Mutating a nanobody against a bacterial peptidyl-prolyl cis-trans isomerase

Target, a bacterial peptidyl-prolyl cis-trans isomerase: MAAAPTTEKLPSGVIVEHVTQGTGAQPAADDVVKVNYRGTLPNGTEFDSSAKHGGPATFPLNRVIPCWTQGVQKMKVGGKAKLTCPAATAYGERGVGPIPPNTDLTFEVELVGIVK

Starting nanobody binder, numbered sequentially along the chain: QVQLVEYGGGSVQAGGYLRLSCVASGSTSSIYWMGWYRQAPGKERELVASITDDGSTYYADSVKGRFTISRDNAKNTVYLQMNSLKPEDTAVYYCAANERAVLPDLYWGQGTQVTVSS

A model of the two together, with the target as the first chain:
């Protein structure tokens, strides 16, 4: 009998569903994180993933979309989480590329490490 | 660093066609997608068409069936073939590019004017 995953809803509306709790360090907003990720539209269509770009990617947490800045800070290294990003914490009314305006996003994120 | 330069704008009568191109230079191997936005006088800039590095395309409803985006990876160039042009297509057309979907910043070109006369 699996218990429900630990889930946090942040004031911005970002939902962090911890699939696997990490045991390592917890990143701060000014850290650079190394992640595997898969992003999907509400219809389930993948719009991007780290695998598409050859493996784990590194991002400064203070220079990504707000959903990630807020949500990944709730994770610990070694963890996996599902982030639900209201459009306002992603690309809002503008949209970008394959992401239409006013579109909520889902990311599956594995926090592999903190680089800096 | 990526720089984008647009070409091919101009004036044409309704029903005509134009082909825009956007040449990317700099660190172009990191580009995930490229696309075209447009901004008519007094309106917000809107996404018109885009293409990802694996060839997936998007078109705004207002241009579907009339515009075609394509990409020549050897020349680091994307094209927008604009057919059956209408006066409401009149706008400054901007090339844009993004390295990753989670990064909010876009690279922008300086824009090229497209004017469609009735």

All structures and binding effects described here are computed predictions, not measurements.

Trial 1. Thr52Leu + Asp53Gly changes the binder's CDR2, where Thr52 has no stable contact and Asp53 forms a salt bridge with target Lys52. The pair is predicted to leave complex formation about the same, so the starting design remains the incumbent. Leu52 reaches target Pro98, while Gly53 gives up the bridge. A nonpolar gain may offset a polar loss, or neither may matter much.

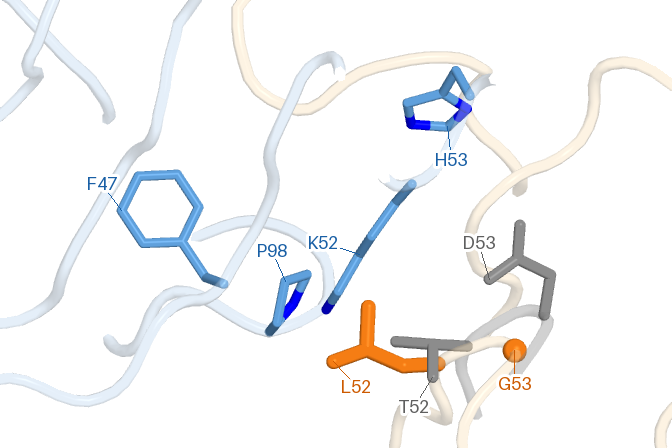
Thr52Leu + Asp53Gly near target Lys52 and Pro98, with old side chains gray, new ones orange and target residues blue. These views use one predicted model apiece and draw its polar contacts as dashes; the text counts only contacts that most of the models share.

Trial 2. Arg100Tyr replaces a CDR3 arginine that hydrogen-bonds to target His53 and lies against it and Phe59. Predicted affinity roughly matches the incumbent's, and the mutation is not kept. Tyr100 loses the hydrogen bond but covers target His53, Ala57 and Phe59, apparently an even trade in this background.

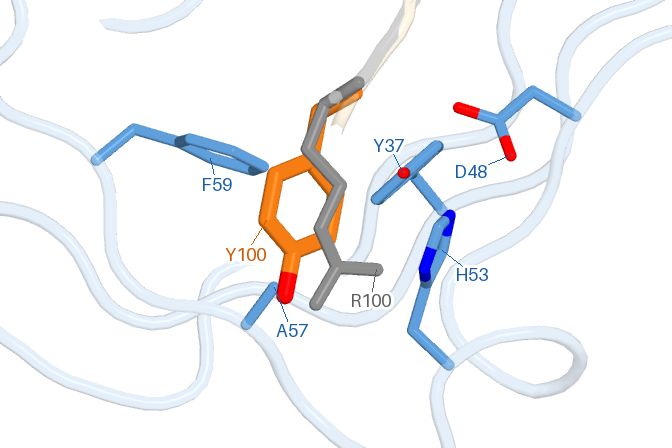
Arg100Tyr beside target His53, Ala57 and Phe59.

Trial 3. Leu103Pro + Leu106Ile alters CDR3. Leu103 touches target Phe59 and bonds through its backbone to target Tyr91; Leu106 touches target Val96. Modelled engagement remains steady, and the incumbent stays. The new side chains keep those nonpolar contacts, but proline, lacking an amide hydrogen, drops the Tyr91 bond. Binder Val102 also loses its backbone bond to target Ile65. Added contacts, including binder Tyr58 with target Pro100, may compensate.

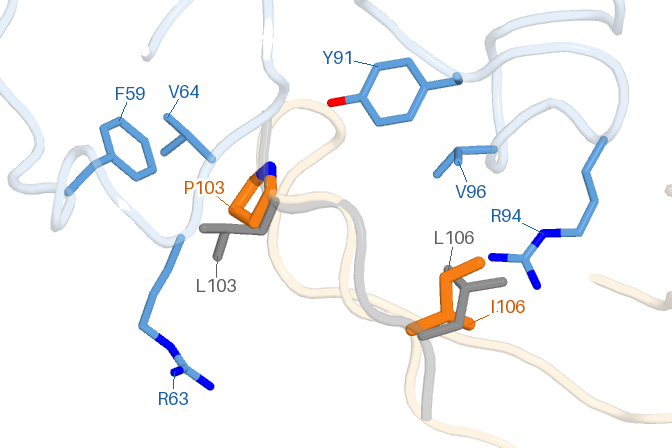
Leu103Pro + Leu106Ile near target Phe59, Tyr91 and Val96.

Trial 4. Tyr32Leu + Ala101Gly shrinks two side chains. Tyr32, in CDR1, bonds to the target's Phe47 backbone and touches Asp48, His53 and Pro98. Ala101 touches target Phe47 and Asp48, with backbone bonds to Asp48 and Tyr91. Predicted complex formation is essentially unaffected, and neither mutation is kept. Leu32 meets target Asp48 and Lys52, Gly101 retains only the backbone bonds, and binder Asp54 loses its salt bridge to target Lys52. The contacts do not explain why these losses cost so little.

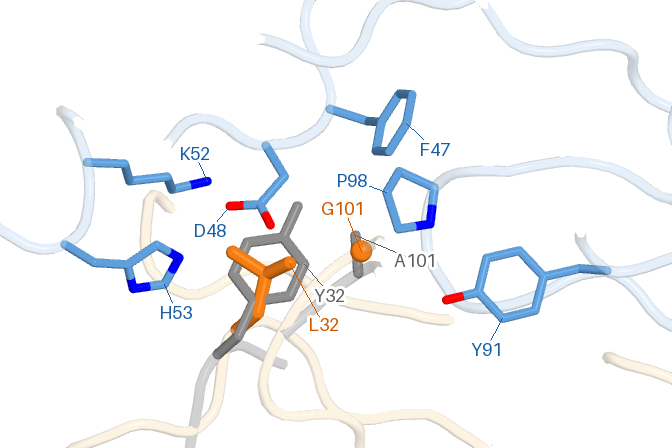
Tyr32Leu + Ala101Gly near target Phe47, Asp48 and Lys52.

Trial 5. Tyr32Asp + Leu106Asp puts acids in place of the ring beside target Asp48 and His53 and the leucine on target Val96. Computed affinity is about level with the incumbent, which stays. The variant cannot be placed reliably on the target, so there are no new contacts to interpret, and the tie is weak evidence of tolerance.

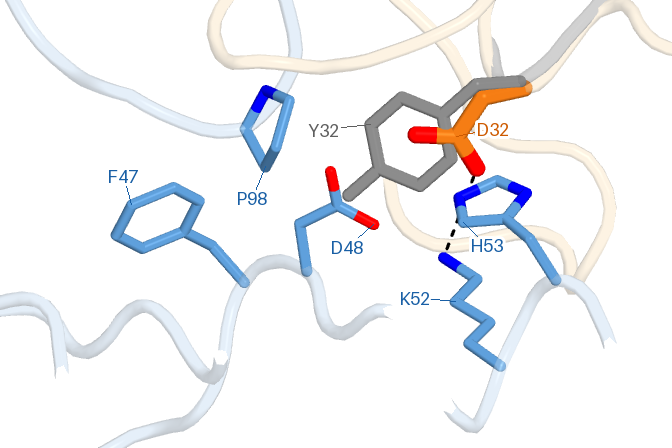
Tyr32Asp near target Phe47, Asp48 and His53.

Trial 6. Leu106Asp alone swaps the leucine touching target Val96 for a carboxylate. Engagement is predicted to hold about steady, and the mutation is set aside. The binding geometry is again uncertain, but the result suggests that this leucine contributes little.

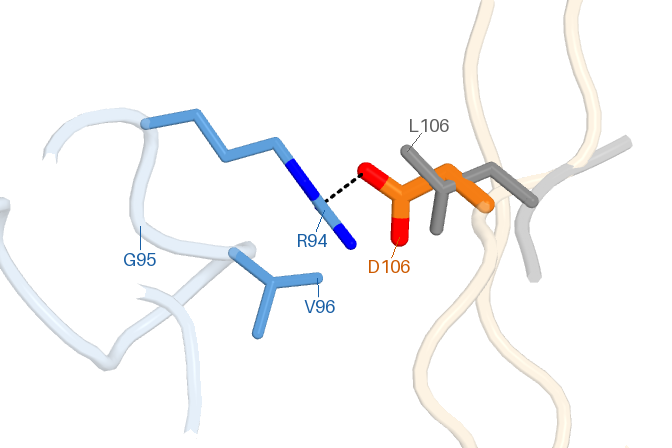
Leu106Asp near target Arg94, Gly95 and Val96.

Trial 7. Asp54Tyr + Arg100Tyr replaces the aspartate bridging to target Lys52 and the arginine against target His53 and Phe59. The pair has little predicted effect on complex formation and is not adopted. Tyr54 only grazes target Phe47 and Lys52, while Tyr100 rests on target Ala57 and Phe59. As in trial 4, the Asp54 salt bridge looks dispensable.

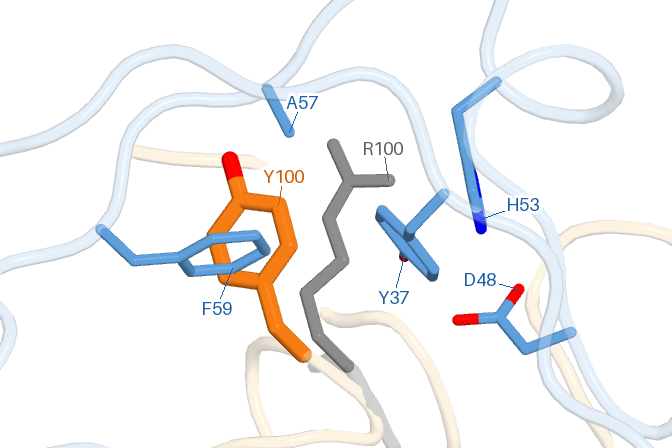
Arg100Tyr beside target Ala57 and Phe59.

Trial 8. Ala101Ser + Pro104Phe changes the alanine against target Phe47 and Asp48 and a proline that touches target Val64 and Ile65, with a backbone bond to target Arg94. Predicted affinity decreases, and the incumbent stands. No dependable binding geometry emerges. Serine may be too polar for its site, or phenylalanine may crowd the target and relax a turn that proline holds; the pair does not separate these causes.

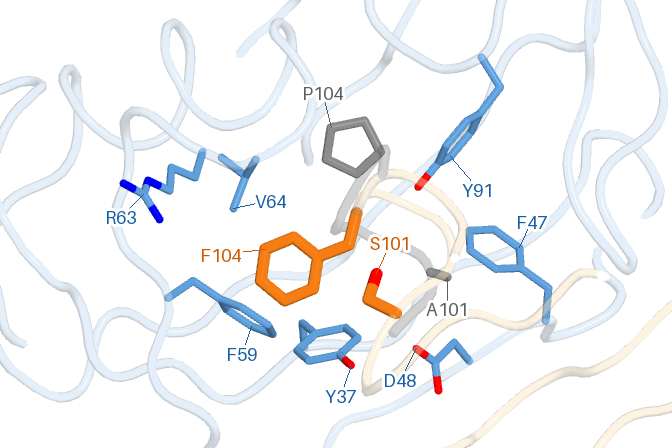
Ala101Ser + Pro104Phe, laid onto the earlier design's pose, near target Phe47, Asp48 and Val64.

Trial 9. Tyr32Leu + Asn98Arg replaces the tyrosine bonded to the target's Phe47 backbone and a CDR3 asparagine that just brushes target Val96. Modelled engagement fades, and the pair is discarded. The variant's placement is unresolved. Since Leu32 is tolerated in trial 4, suspicion falls on the long, charged Arg98, although it is not tested alone.

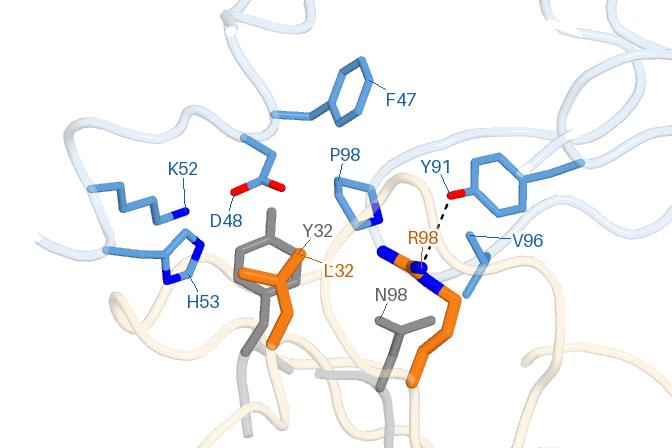
Tyr32Leu + Asn98Arg near target Phe47, Val96 and Pro98.

Trial 10. Val102Ser changes a CDR3 valine nestled among target Phe59, Trp68 and Phe107, its backbone bonded to that of target Ile65. The mutation is predicted to disfavor complex formation and is dropped. The model finds no trustworthy arrangement for the complex. A small hydroxyl side chain probably underfills this aromatic pocket and sheds water for little return.

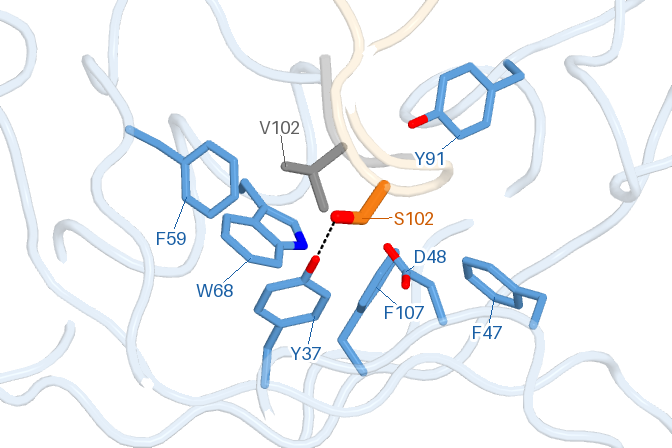
Val102Ser among target Phe59, Trp68 and Phe107.

Trial 11. Asp53Asn + Leu103Glu replaces an aspartate paired with target Lys52 and the leucine on target Phe59. Computed affinity approximately matches the incumbent's, so nothing is carried forward. Asn53 makes no lasting contact, and Glu103 leaves Phe59 but keeps the backbone bond to target Tyr91. Binder Tyr32 gains a hydrogen bond to target Lys52. Position 103 seems fairly permissive of side-chain chemistry.

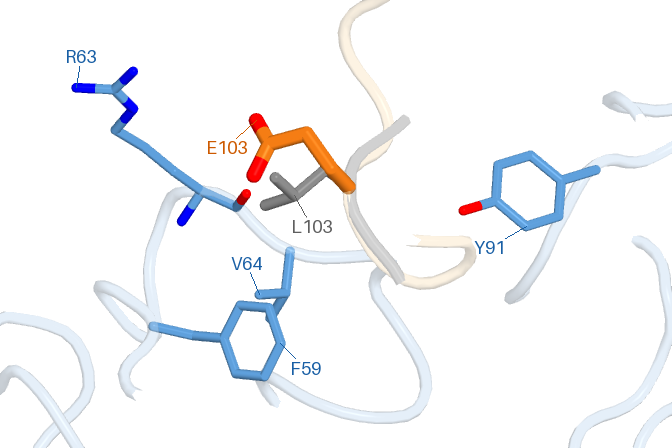
Leu103Glu near target Phe59, Arg63 and Tyr91.

Trial 12. Asp53Arg + Val102Ile reverses the charge facing target Lys52 and enlarges the valine amid target Phe59, Trp68 and Phe107. Predicted engagement intensifies, and this variant becomes the incumbent. Arg53 only skims target His53. Ile102 keeps the pocket contacts, reaches target Val64 and adds a backbone bond to target Tyr91, while binder Arg100 bonds to target Tyr37. A fuller pocket could help, but neither mutation can be credited individually.

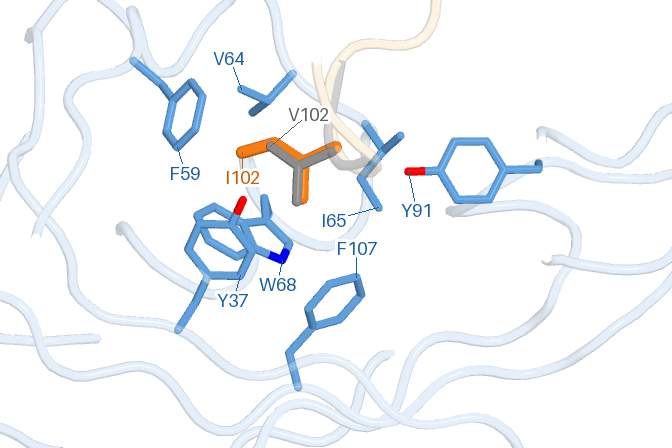
Val102Ile among target Phe59, Val64, Trp68 and Phe107.

Trial 13. Tyr32Gln + Trp33Gly removes neighboring CDR1 rings. Tyr32 now touches target Asp48, Lys52 and His53, and Trp33 covers target Val96, Gly97 and Pro98. The pair is predicted to disfavor complex formation and is not retained. No reliable complex is obtained. Earlier substitutions at position 32 are sometimes tolerated, so losing the broad indole against the target loop is the likelier cause, though it is not isolated.

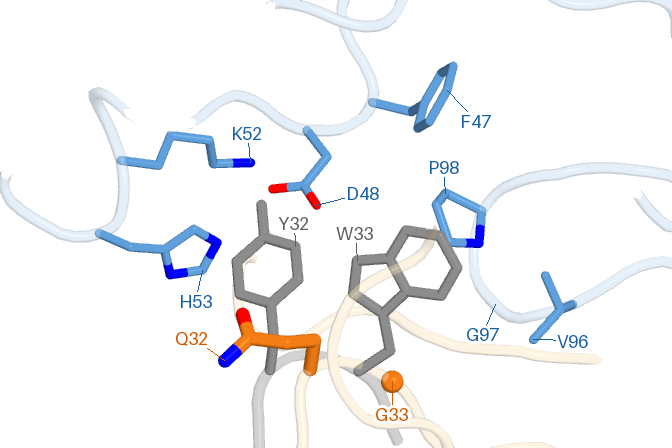
Tyr32Gln + Trp33Gly near target Asp48, His53, Val96 and Pro98.

Trial 14. Ala101Val + Ile102Val enlarges the alanine against target Phe47 and Asp48 and trims the isoleucine in the aromatic pocket. Predicted affinity increases, making this the incumbent. Val101 keeps the alanine's contacts and extends to target Pro98 and Ile99. Val102 stays in the pocket but gives up target Val64 and the Tyr91 bond. The branched side chain at 101 plausibly fills spare nonpolar space, though the two changes are tested together. Only Arg53 and Val101 now differ from the start.

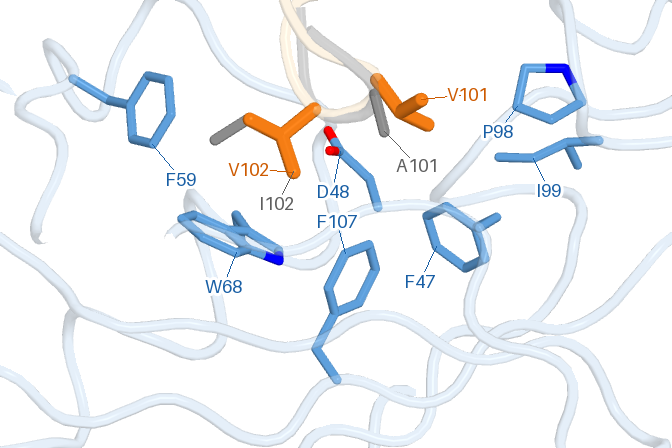
Ala101Val + Ile102Val near target Phe47, Phe59, Trp68, Pro98 and Ile99.

Trial 15. Arg100Tyr replaces an arginine that now hydrogen-bonds to target Tyr37 and His53 and lies against His53 and Phe59. Modelled engagement intensifies greatly, and the variant takes over as incumbent. Tyr100 covers target His53, Ala57 and Phe59, while binder Pro104 gains contact with target Tyr91 and binder Leu106 with target Val96. The ring has the same partners as in trial 2, where it makes no difference, so its contacts alone do not explain the gain. Perhaps the binder's Val101 or Arg53 seats the loop so that the ring pays off.

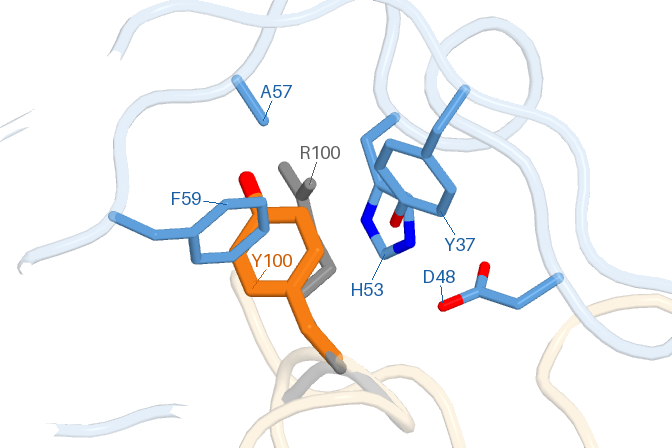
Arg100Tyr beside target Tyr37, His53, Ala57 and Phe59.

Trial 16. Leu106Pro replaces the leucine resting on target Val96. The mutation is predicted to favor complex formation and joins the incumbent. Pro106 has no persistent target contact; binder Pro104 also leaves target Tyr91, and binder Asp105 loses a salt bridge to target Arg63. These losses cannot explain the gain. Proline may restrict CDR3 to a useful shape, which isoleucine and aspartate would not do here.

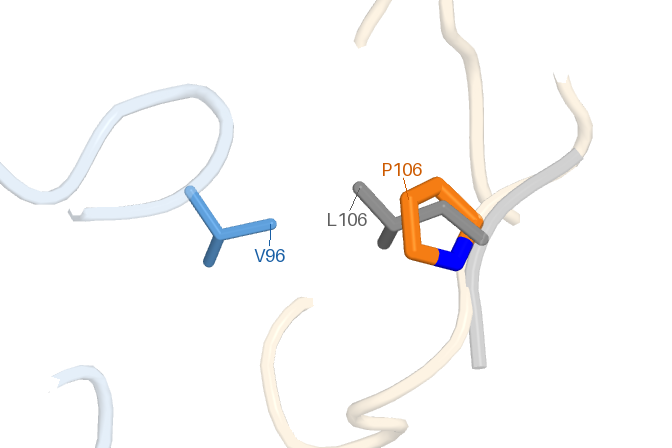
Leu106Pro near target Val96.

Trial 17. Ser50Arg + Tyr100His changes a CDR2 serine that touches target Gly97 and bonds to its backbone, along with the tyrosine over target His53, Ala57 and Phe59. Computed affinity decreases sharply, and the incumbent is unchanged. The variant has no well-defined placement. Arginine may not fit so near the target backbone, and histidine offers a smaller, more polar ring; either or both could be responsible.

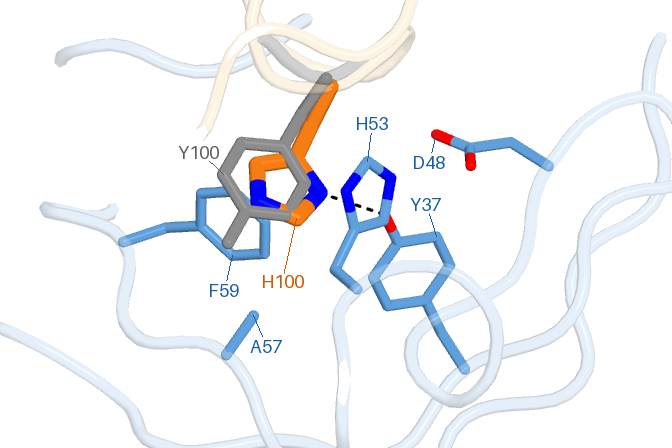
Tyr100His beside target His53, Ala57 and Phe59.

Trial 18. Ser56Leu + Glu99Tyr replaces a CDR2 serine with no regular target contact and a CDR3 glutamate in marginal contact with target His53. Predicted engagement strengthens, and both mutations enter the incumbent. Leu56 settles against target Thr45 and Phe47, Tyr99 still only brushes target His53, and binder framework Leu47 gains target Gly95. The leucine's new nonpolar patch is the more visible explanation, but removing the glutamate's charge may also help.

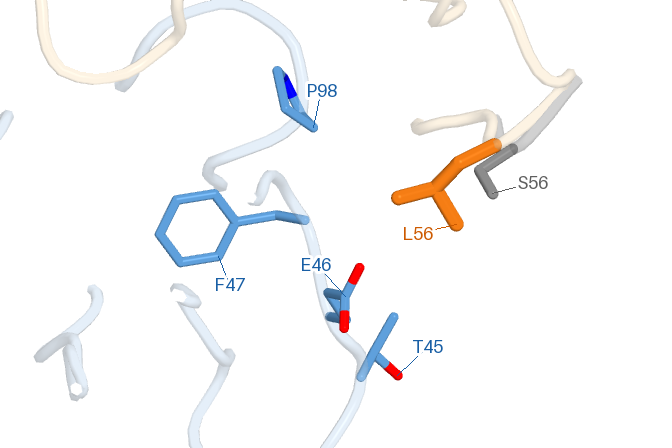
Ser56Leu beside target Thr45 and Phe47.

Trial 19. Tyr100Asp puts a short acid in place of the ring on target His53, Ala57 and Phe59. The mutation is predicted to disfavor complex formation and is not kept. Asp100 bonds to target Tyr37 and still touches Phe59, but loses His53 and Ala57 and sits close to target Asp48. Charge repulsion and reduced coverage probably outweigh the new hydrogen bond.

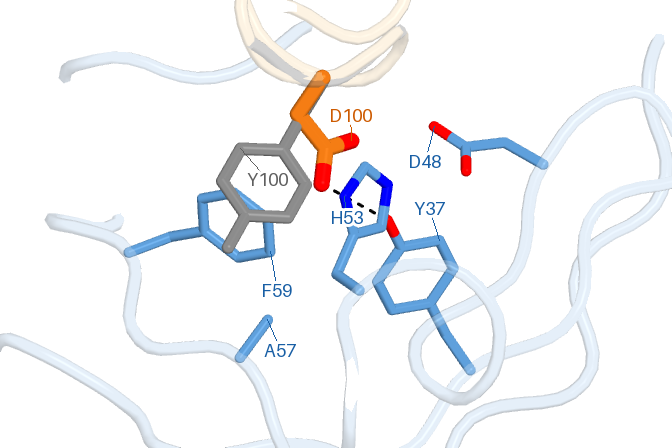
Tyr100Asp near target Tyr37, Asp48 and Phe59.

The best design overall is the incumbent from trial 18, carrying Asp53Arg + Ser56Leu + Glu99Tyr + Arg100Tyr + Ala101Val + Leu106Pro. Its interface is confidently modelled, and its predicted binding is far better than the starting design's.

Final binder: QVQLVEYGGGSVQAGGYLRLSCVASGSTSSIYWMGWYRQAPGKERELVASITRDGLTYYADSVKGRFTISRDNAKNTVYLQMNSLKPEDTAVYYCAANYYVVLPDPYWGQGTQVTVSS

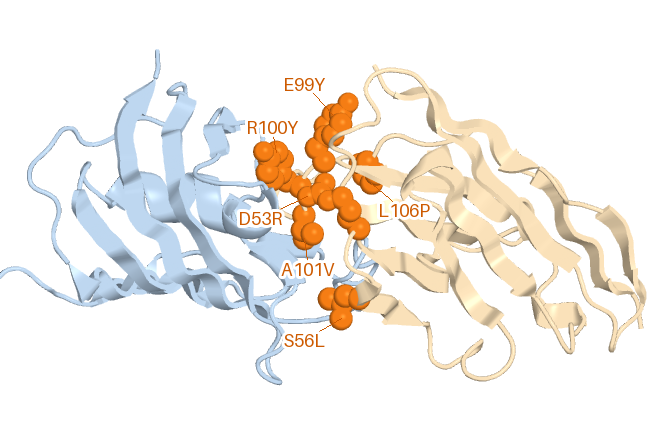
The whole final complex, with the target pale blue, the binder pale orange and side chains that differ from the start as orange spheres.

Against this target, the predictions favor an interface carried by binder positions 100 to 102. Position 102 calls for a branched nonpolar side chain, valine or isoleucine, against target Phe59 and Trp68. The best design has valine at 101, reaching target Phe47, Pro98 and Ile99, and in that background tyrosine is strongly preferred to arginine at 100, over target His53, Ala57 and Phe59. Backbone hydrogen bonds from binder residues 101 to 103 tie this stretch to target Asp48, Ile65 and Tyr91. Proline is favored at binder position 106, possibly for loop shape.

With evidence only from paired mutations, the predictions also favor keeping binder Trp33 and a small Ser50 against the target's Val96 to Pro98 loop, keeping binder Pro104 beside target Val64, and placing leucine at binder position 56 against target Thr45 and Phe47. Salt bridges to target Lys52 appear optional. The clearest things to avoid are serine at binder position 102 and aspartate at 100, near target Asp48; arginine at binder position 50 or 98 is also suspect.